User: What surface does this antibody Fv cover on GldH, the gliding motility lipoprotein of Flavobacterium?

Target: MKAKLILFALVFVLTSCNKNEVYDEFNRDFSDNRWEAKDVKLFEFENIQSEGVCELKLHFGHISGFQFKEVPLEVEITTPDGKVETLPVVMKLIDESGNDIGDCTGDICDVFQTIKTFDILEKGKYKVAVKSKFTGPYLPNALGVGILIERQK

Starting binder: VH: QVQLVQSGAEVKKPGSSVKVSCKASGGTSSRSYASWVRQAPGQGLEYLGYIYLLIGIARYNQKFKGRVTITADKSTSTAYMELSSLRSEDTAVYYCARTYKYYDDGKEDEYWGQGTMVTVSS VL: DVVMTQSPLSLPVTLGQPASISCRSSQSVVNSEDNTMLYWFQQRPGQSPRRLIYKASNRDSGVPDRFSGSGSGTDFTLKISRVEAEDVGVYYCMQGIQSPRTFGQGTKLEIK

Co-folded model of the target and the binder:
């Protein structure tokens, strides 16, 4: 488990083009683009120095014109001191007019939604667990889900 | 700065295949697309397709569907374009491009490889 | 396919003077986020293409401010406020609204 997570993070290490990026990880491991409630996506990162104000953004990859306007998710954040916070999240994909909210390249869209702001992002290890709360047997057409941490300003 | 280096020129016979590589160095963002564009001698630009590297999904110009395959190897930061069943009309310079998107200000940067001449001899 | 039509196809310009290149799409290139998926490229003689403008009006990093893009819907313009010797080359517009992405025919800019 730990070695697989460490190796996975190392394989996806990209130098940041964004000066404010602290972490940017994306999981695309969805069999047949289906996200089942039992399939919890885990993200671990170690913040090597304390940061000022940071935003935690949830990233969802989807096909343009997604069949649902919003997707219910649950995000569990474990901070370095071991405290756990559980956030219900409604990921908004399509607006009231039927337009994609995300940034699309052709028919592939990325939605970023701030789900938490840290007044200070402490040094240490963080864990973020993301699961689908979609009421059907699986969320169809899920291309990927990710975590982005950015410094404000 | 991001630099894109493509594999060298190729001379091919009709009916064969070519695979062109495009390695990015100095890459900075996980959110990038690799595109393939060709230019026949004296002609304009023609889009072949792209791959969204983070998701690993490719999209193709239907003119080339069935003959073009676009892939990527994340561990080496290399994108590939393979064109099969080559014809004399496929003689062109093949370019790769990499587009990086930034979320904090909506900016994009795009970098181009040096081009790979593929000559299909009749 | 979305057809991109440029005019003029040949543009002789006196050094230091402005230049303007028109691009028209066969359909709207505005996406569902009200972003205009229109791009401008420069190809200097013997070189790879270089993107100048993304989403109709945004300059790529390192592109001089004498280049500007404008327009909406289906009609777009690339302007060069003062043409310099290094601006010689072929300029292309491209739509990114749907697959396949398509380029205009190109406009060859030359110094008179």
């Amino acid at each position: 488990m730990k070695a697989k997570l460490i190796l996975f993070a190392l394989v996806f290490v990209l130098t940041s083009c964004n000066k404010n990026e602290v972490y940017d990880e994306f999981n695309r491991d969805f069999s047949d683009n289906r996200w089942e409630a039992k399939d919890v996506k885990l993200f671990e990162f170690e913040n090597i120095q304390s940061e000022g104000v940071c935003e935690l953004k949830l990233h969802f990859g989807h096909i343009s014109g997604f069949q649902f306007k919003e997707v219910p998710l649950e995000v569990e954040i474990t901070t370095p001191d071991g405290k756990v916070e559980t956030l219900p999240v409604v990921m908004k994909l399509i607006d009231e007019s039927g337009n994609d909210i995300g940034d699309c390249t052709g028919d592939i869209c990325d939605v970023f939604q701030t789900i938490k702001t840290f007044d200070i992002l402490e040094k240490g290890k963080y864990k973020v667990a993301v699961k689908s709360k979609f009421t059907g047997p699986y969320l169809p057409n899920a291309l990927g889900v990710g975590i982005l941490i950015e410094r404000q300003k | 700065q991001v630099q894109l280096v493509q594999s060298g020129a190729e001379v091919k016979k009709p009916g064969s295949s070519v695979k062109v590589s495009c390695k990015a160095s100095g890459g900075t963002s996980s959110r990038s697309y690799a595109s393939w564009v060709r230019q026949a001698p004296g002609q304009g630009l023609e889009y072949l397709g792209y791959i969204y590297l983070l998701i690993g999904i490719a999209r193709y110009n239907q003119k080339f569907k069935g003959r073009v395959t676009i892939t990527a190897d994340k561990s080496t930061s290399t994108a590939y374009m393979e064109l099969s069943s080559l014809r004399s009309e496929d003689t062109a310079v093949y370019y790769c491009a990499r587009t990086y998107k930034y979320y904090d200000d909506g900016k994009e940067d795009e970098y181009w490889g040096q081009g790979t001449m593929v000559t299909v001899s009749s | 396919d979305v057809v991109m039509t440029q005019s003029p196809l040949s543009l002789p310009v006196t050094l230091g003077q402005p230049a303007s290149i028109s691009c028209r799409s066969s359909q709207s290139v505005v996406n569902s986020e009200d972003n205009t998926m229109l791009y401008w490229f420069q190809q200097r003689p013997g070189q790879s293409p270089r993107r100048l403008i993304y989403k109709a009006s945004n300059r790529d990093s390192g592109v001089p401010d004498r280049f500007s893009g404008s327009g909406s819907g289906t009609d777009f313009t690339l302007k060069i406020s003062r043409v310099e010797a290094e601006d010689v080359g072929v300029y292309y517009c491209m739509q990114g609204i749907q697959s396949p992405r398509t380029f205009g025919q190109g406009t060859k800019l030359e110094i008179k």

Advisor: It covers a face of strands and adjoining loops, where hydrophobic side chains lie among many acidic ones. All structures and outcomes here are a structural model's predictions, plausible but unverified by experiment. H: and L: mark the binder's heavy and light chains, target residues have no prefix, and numbering is sequential along each chain.

User: L:Asn31 in CDR-L1 only grazes Cys104. Tighter or looser binding after changing L:asparagine 31 to arginine?

Advisor: Much tighter, as predicted, and this variant becomes the parent sequence. Arginine rests against Cys104 and hydrogen bonds to the Gly106 backbone. Its reach and positive charge probably suit this acidic region, outweighing the loss of L:Ser32's contacts with Asp100 and H:Leu53's backbone bond to Arg28.

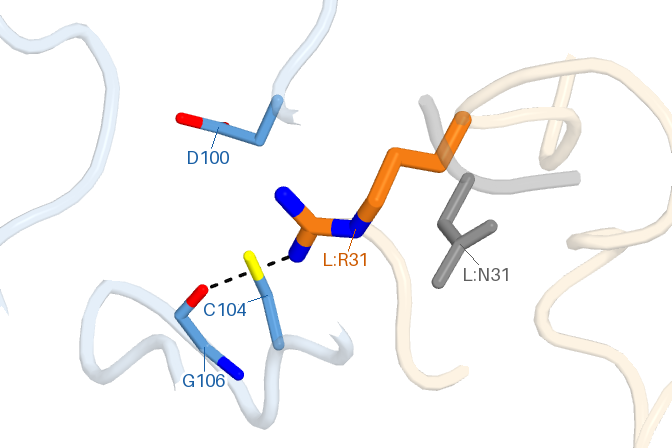
L:asparagine 31 to arginine, with the old side chain gray, the new one orange, and target residues Asp100, Cys104 and Gly106 blue. Throughout, dashed lines are the polar contacts of just the one model drawn; the text counts only contacts that most of the models share.

User: H:Lys101 in CDR-H3 forms a salt bridge with Asp103 and a hydrogen bond to Thr105. Is H:lysine 101 to tyrosine enhancing, neutral or detrimental?

Advisor: Strongly detrimental to predicted affinity. The binder can no longer be placed reliably, perhaps because a bulky neutral ring cannot replace the charge pair.

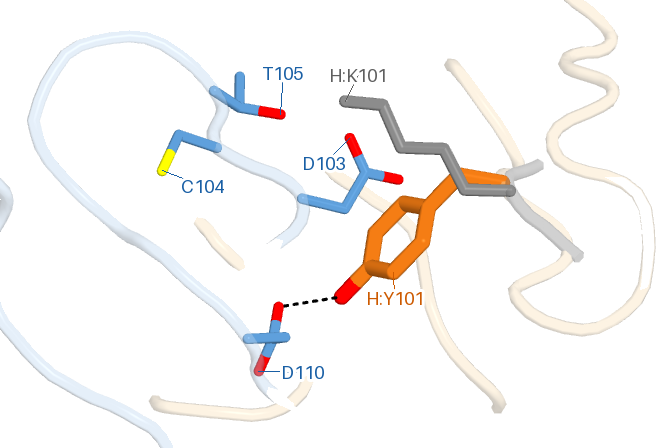
H:lysine 101 to tyrosine, with Asp103, Cys104, Thr105 and Asp110.

User: H:Leu53 in CDR-H2 now just brushes Arg28. How would binding shift with H:leucine 53 to aspartate?

Advisor: It is predicted to weaken. Aspartate stays at the fringe of Arg28 and forms no salt bridge. The contacts do not explain the loss.

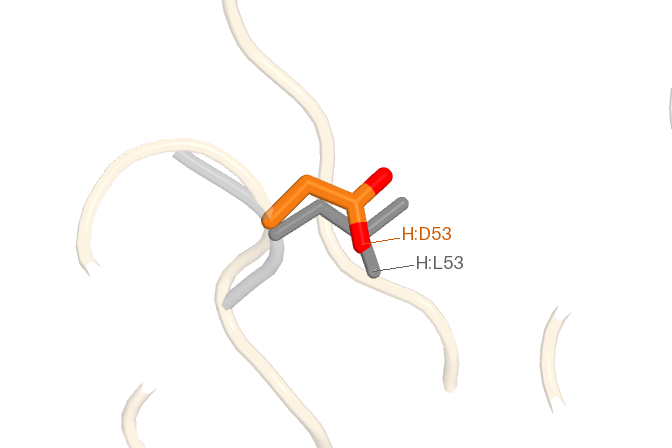
H:leucine 53 to aspartate, with no target residue near enough to draw.

User: L:Met37 in CDR-L1 makes little contact with Cys104. Does L:methionine 37 to phenylalanine reduce affinity?

Advisor: No, predicted affinity stays about the same, and the change is not kept. The ring lies against Cys104, L:Arg31 gains a hydrogen bond to Ser64, and L:Asn35 bonds to the backbones of Gly102 and Cys104, apparently for no net benefit.

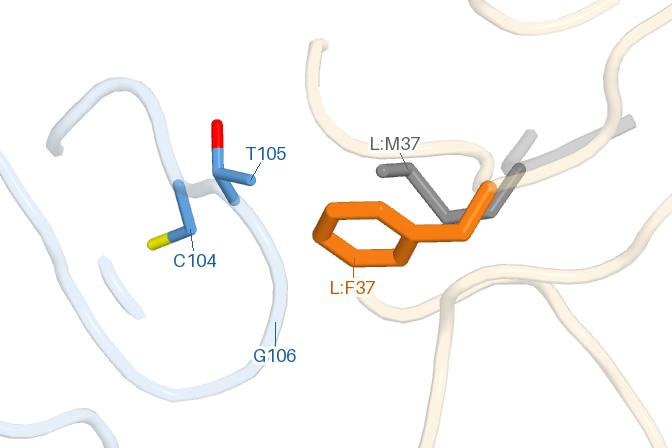
L:methionine 37 to phenylalanine, with Cys104, Thr105 and Gly106.

User: H:Tyr33 in CDR-H1 touches and hydrogen bonds to Thr105. H:Leu54 in CDR-H2 rests on Phe26, its backbone bonding to Arg28. Is H:tyrosine 33 to aspartate plus H:leucine 54 to tyrosine predicted to improve on the parent sequence?

Advisor: No, it is a large step backward, with no dependable binding arrangement. Replacing a ring with a negative charge near an acidic surface may hurt, but the two changes cannot be separated.

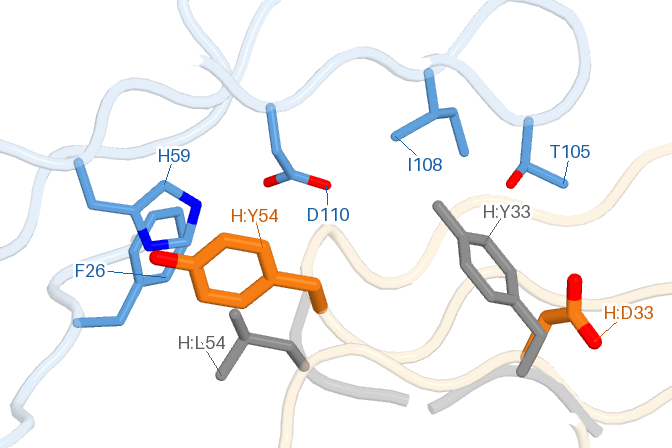
H:tyrosine 33 to aspartate and H:leucine 54 to tyrosine, overlaid on the parent's pose, with Phe26, His59, Thr105, Ile108 and Asp110.

User: H:Tyr33 has those Thr105 contacts, and H:Tyr102 in CDR-H3 lies against Cys17. Does H:tyrosine 33 to phenylalanine with H:tyrosine 102 to leucine push affinity up or down?

Advisor: Down, in the prediction. Phenylalanine still touches Thr105 but loses the hydrogen bond, and leucine only skims Asn18. H:Tyr103 trades Phe112 for Asn18, while H:Asp104 reaches Phe112 and pairs with Lys57. Either the missing hydroxyl or the rearranged CDR-H3 could be responsible.

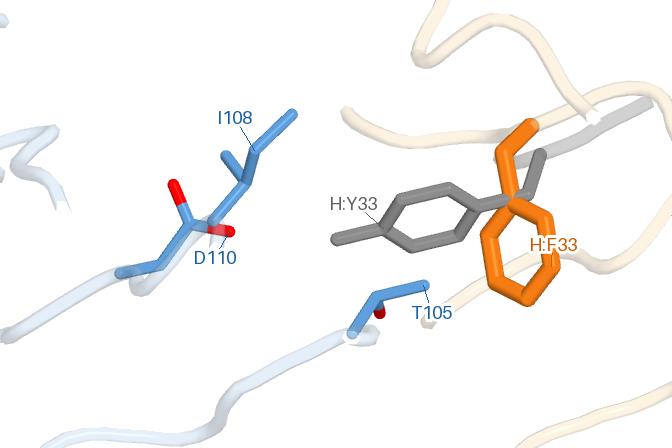
H:tyrosine 33 to phenylalanine, with Thr105, Ile108 and Asp110.

User: Returning to the partner of Asp103 and Thr105, tighter or looser after H:lysine 101 to asparagine?

Advisor: Far looser by prediction, and the binder's placement is uncertain. A small polar residue fails as the large ring does, suggesting that lysine's charge and reach are what count.

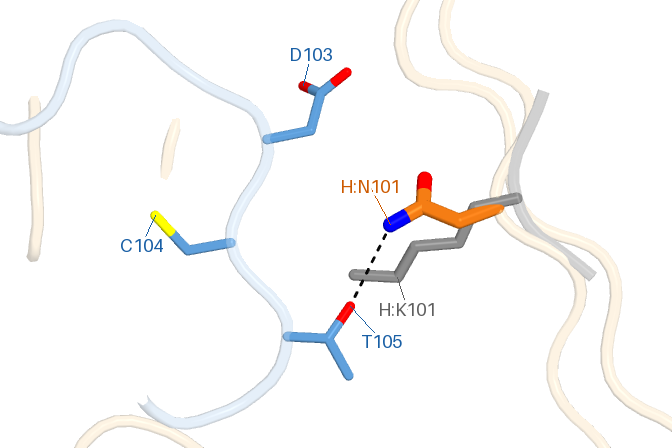
H:lysine 101 to asparagine, with Asp103, Cys104 and Thr105.

User: H:Tyr103 in CDR-H3 contacts Phe112, Leu148 and Glu150, hydrogen bonding to the glutamate. How would you classify H:tyrosine 103 to histidine?

Advisor: Enhancing for modelled affinity, so it joins the parent sequence. Histidine retains Phe112, Leu148 and the hydrogen bond, but no longer presses against Glu150. The smaller polar ring may fit more comfortably.

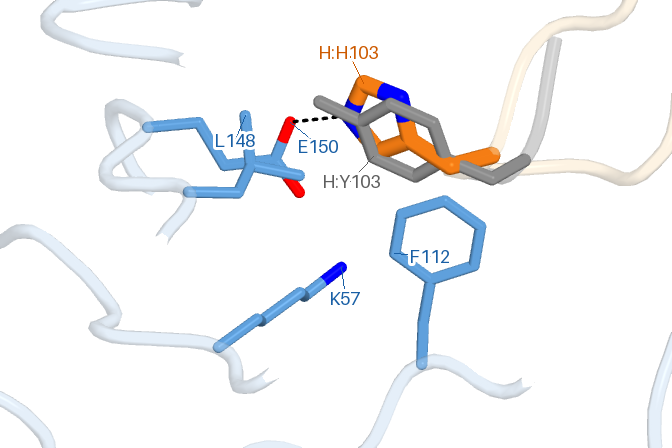
H:tyrosine 103 to histidine, with Lys57, Phe112, Leu148 and Glu150.

User: L:Ser32 in CDR-L1 sits against Asn99. How would binding shift if the binder took on L:serine 32 to histidine?

Advisor: It is expected to weaken. Histidine keeps that contact and adds a hydrogen bond to the Asp100 backbone, so the contacts leave the decline unexplained.

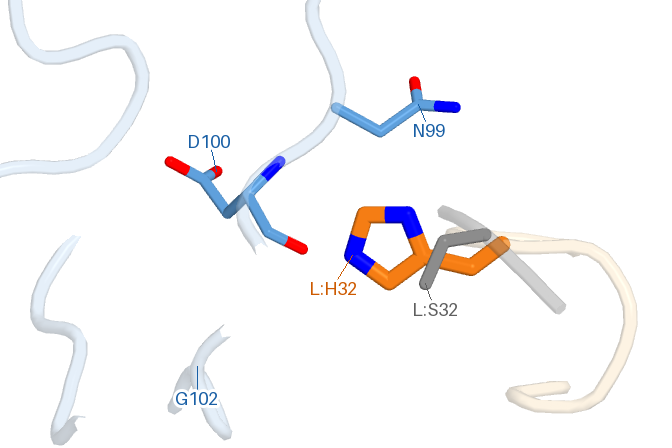
L:serine 32 to histidine, with Asn99, Asp100 and Gly102.

User: H:Tyr50 in CDR-H2 leans on Thr105 and hydrogen bonds to its backbone. Does H:tyrosine 50 to asparagine reduce affinity?

Advisor: Yes, predicted affinity falls sharply. The binder adopts a different pose, with asparagine bonding to Asp107. Tyrosine's long reach to Thr105 probably helps set the binding orientation.

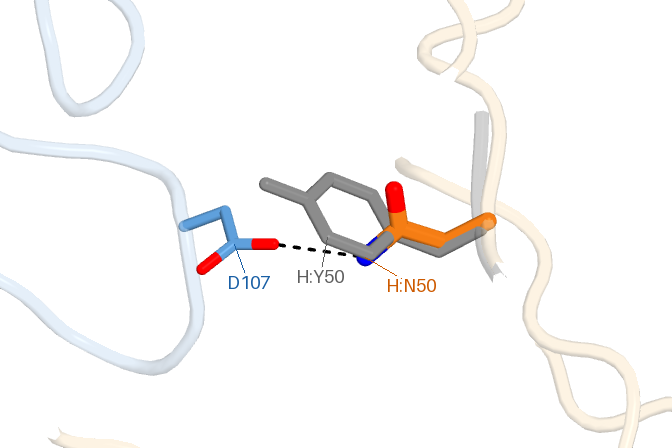
H:tyrosine 50 to asparagine, with Asp107 and the parent binder overlaid on the new pose.

User: H:Ile55 in CDR-H2 contacts Phe26 and Leu143, and its backbone bonds to Arg28. Is H:isoleucine 55 to aspartate a predicted improvement?

Advisor: No, a big step backward. The backbone bond survives, but both hydrophobic contacts vanish, as does H:His103's bond to Glu150. New light-chain hydrogen bonds to Ser64 and Asp100 do not compensate. A short, charged side chain likely suits this nonpolar patch poorly.

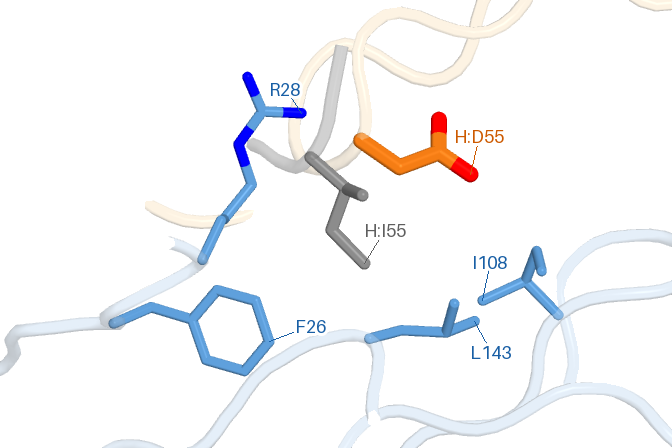
H:isoleucine 55 to aspartate, with Phe26, Arg28, Ile108 and Leu143.

User: In the current parent sequence, H:Tyr102 has no consistent target contact. Does H:tyrosine 102 to aspartate move affinity up or down?

Advisor: Down, as computed. Aspartate finds no steady partner either. H:Asp104 gains a salt bridge to Lys57, but H:Arg31 loses its bridges to Asp103 and Asp110. The effect seems indirect, perhaps through the shape of CDR-H3.

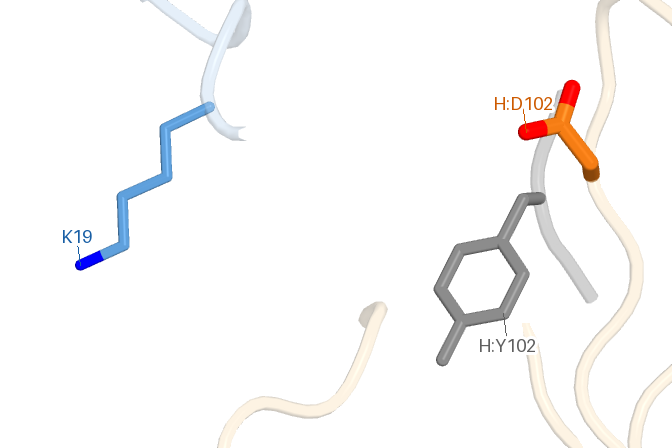
H:tyrosine 102 to aspartate, with Lys19.

User: H:Tyr33 still touches and hydrogen bonds to Thr105. Tighter or looser after H:tyrosine 33 to leucine alone?

Advisor: Much looser, the model predicts. Leucine touches Thr105 without the hydrogen bond, and the pose shifts. Hydrophobic contact alone seems insufficient here.

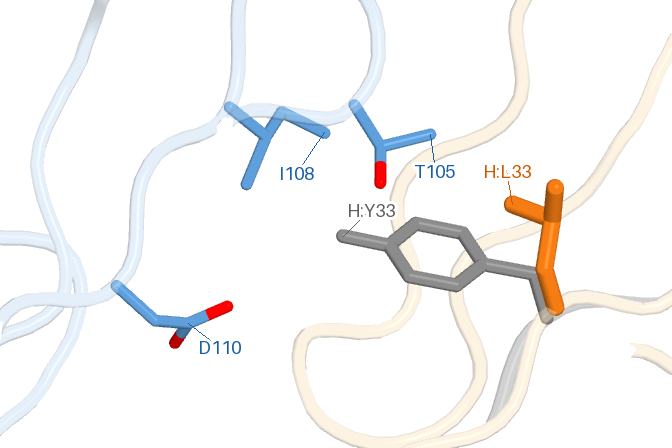
H:tyrosine 33 to leucine, with Thr105, Ile108 and Asp110.

User: H:Gly56 in CDR-H2 scarcely meets Arg28, and L:Arg101 in CDR-L3 just reaches Thr105. Is H:glycine 56 to leucine with L:arginine 101 to lysine enhancing, neutral or detrimental?

Advisor: Neutral in the prediction, so neither is kept. Leucine settles against Arg28, while lysine remains marginal to Thr105. Both positions may be tolerant, or their effects may cancel.

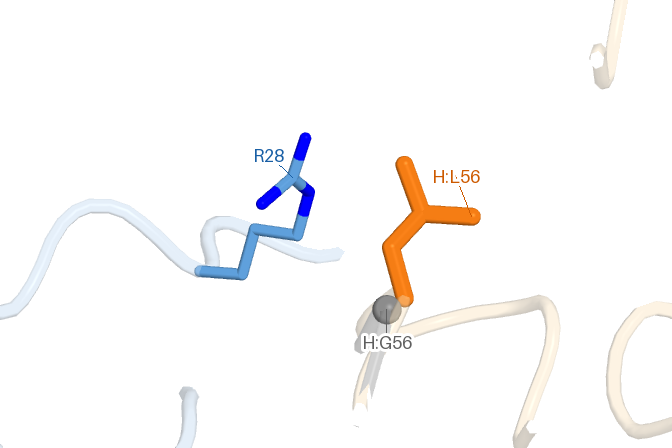
H:glycine 56 to leucine, with Arg28.

User: H:His103 touches Phe112 and Leu148 and bonds to Glu150. How would binding respond to H:histidine 103 to valine?

Advisor: It is predicted to weaken greatly. Valine keeps both hydrophobic contacts but cannot bond to Glu150, and H:Arg31 loses its packing against Asp110. Tyrosine and histidine both offer a ring and a hydrogen bond donor, which this site probably prefers.

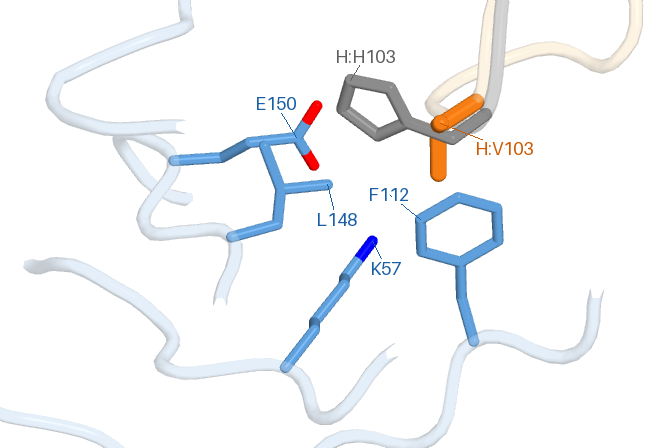
H:histidine 103 to valine, with Lys57, Phe112, Leu148 and Glu150.

User: H:Ile55 covers Phe26 and Leu143, with a backbone bond to Arg28, which H:Gly56 grazes. Does H:isoleucine 55 to tyrosine plus H:glycine 56 to aspartate reduce affinity?

Advisor: No, it raises predicted affinity, and both enter the parent sequence. Tyrosine spans Phe26, Gly61, Ile108, Asp110 and Leu143, gaining a hydrogen bond to Asp110 and losing the one to Arg28. H:Tyr52 also meets Thr105, while aspartate hardly engages Arg28. The ring's broader coverage is a plausible reason, though neither change is tested alone.

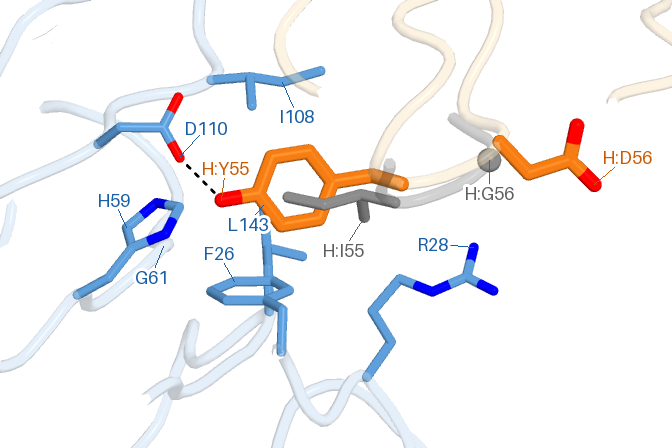
H:isoleucine 55 to tyrosine and H:glycine 56 to aspartate, with Phe26, Arg28, Gly61, Ile108, Asp110 and Leu143.

User: H:Arg31 in CDR-H1 contacts His59, Asp110 and Phe112 and forms salt bridges with Asp103 and Asp110. H:Asp56 lightly touches Arg28. Is H:arginine 31 to methionine with H:aspartate 56 to glutamate predicted to beat the parent sequence?

Advisor: No, it is roughly equal, and the parent stays. Methionine touches Asp110 and Phe112 but loses His59 and both bridges. Glutamate forms a salt bridge with Arg28, and H:Lys101 gains a bond to the Cys104 backbone. Gains and losses may balance.

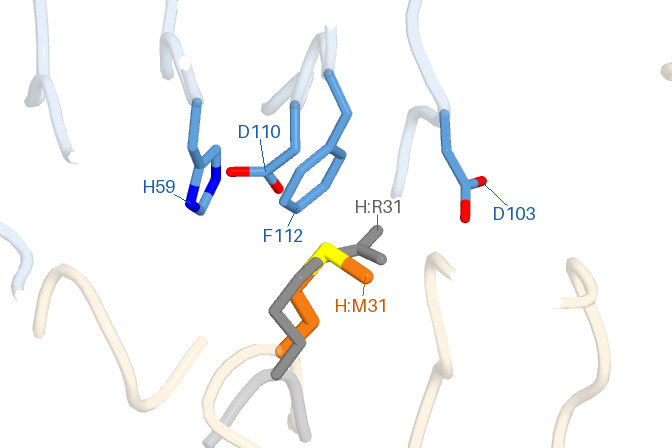
H:arginine 31 to methionine, with His59, Asp103, Asp110 and Phe112.

User: Which variant ranks highest overall?

Advisor: The one carrying L:Arg31, H:His103, H:Tyr55 and H:Asp56. Its predicted binding is far better than the starting binder's, and its interface is modelled with confidence.

Its sequence: VH: QVQLVQSGAEVKKPGSSVKVSCKASGGTSSRSYASWVRQAPGQGLEYLGYIYLLYDIARYNQKFKGRVTITADKSTSTAYMELSSLRSEDTAVYYCARTYKYHDDGKEDEYWGQGTMVTVSS VL: DVVMTQSPLSLPVTLGQPASISCRSSQSVVRSEDNTMLYWFQQRPGQSPRRLIYKASNRDSGVPDRFSGSGSGTDFTLKISRVEAEDVGVYYCMQGIQSPRTFGQGTKLEIK

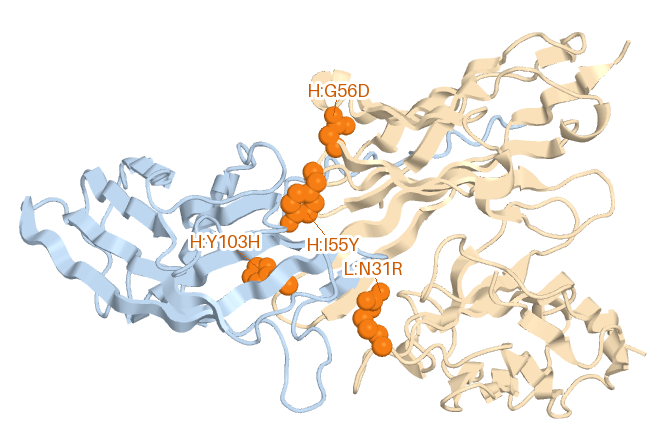
The whole final complex, with the target pale blue, the binder pale orange, and side chains that differ from the start as orange spheres.

User: What does this target want from a binder?

Advisor: The predictions favor long, positive side chains facing its acidic stretch: H:Lys101 at Asp103, and L:Arg31, which reaches Cys104 and Gly106 and pairs with Asp100 in the final complex. They also favor rings that combine packing with hydrogen bonding ability: H:Tyr33 and H:Tyr50 around Thr105, and H:His103 at Phe112, Leu148 and Glu150. The Phe26 and Leu143 patch appears to need a substantial nonpolar surface at H:55, best supplied here by tyrosine alongside H:Asp56.

They disfavor neutral replacements for H:Lys101, trading those rings for smaller nonaromatic residues, aspartate at H:53, H:55 or H:102, and histidine at L:32. Extra contacts alone do not reliably help, so the predictions favor preserving the charge pair at Asp103 and the rings around Thr105 before adding anything at the edges.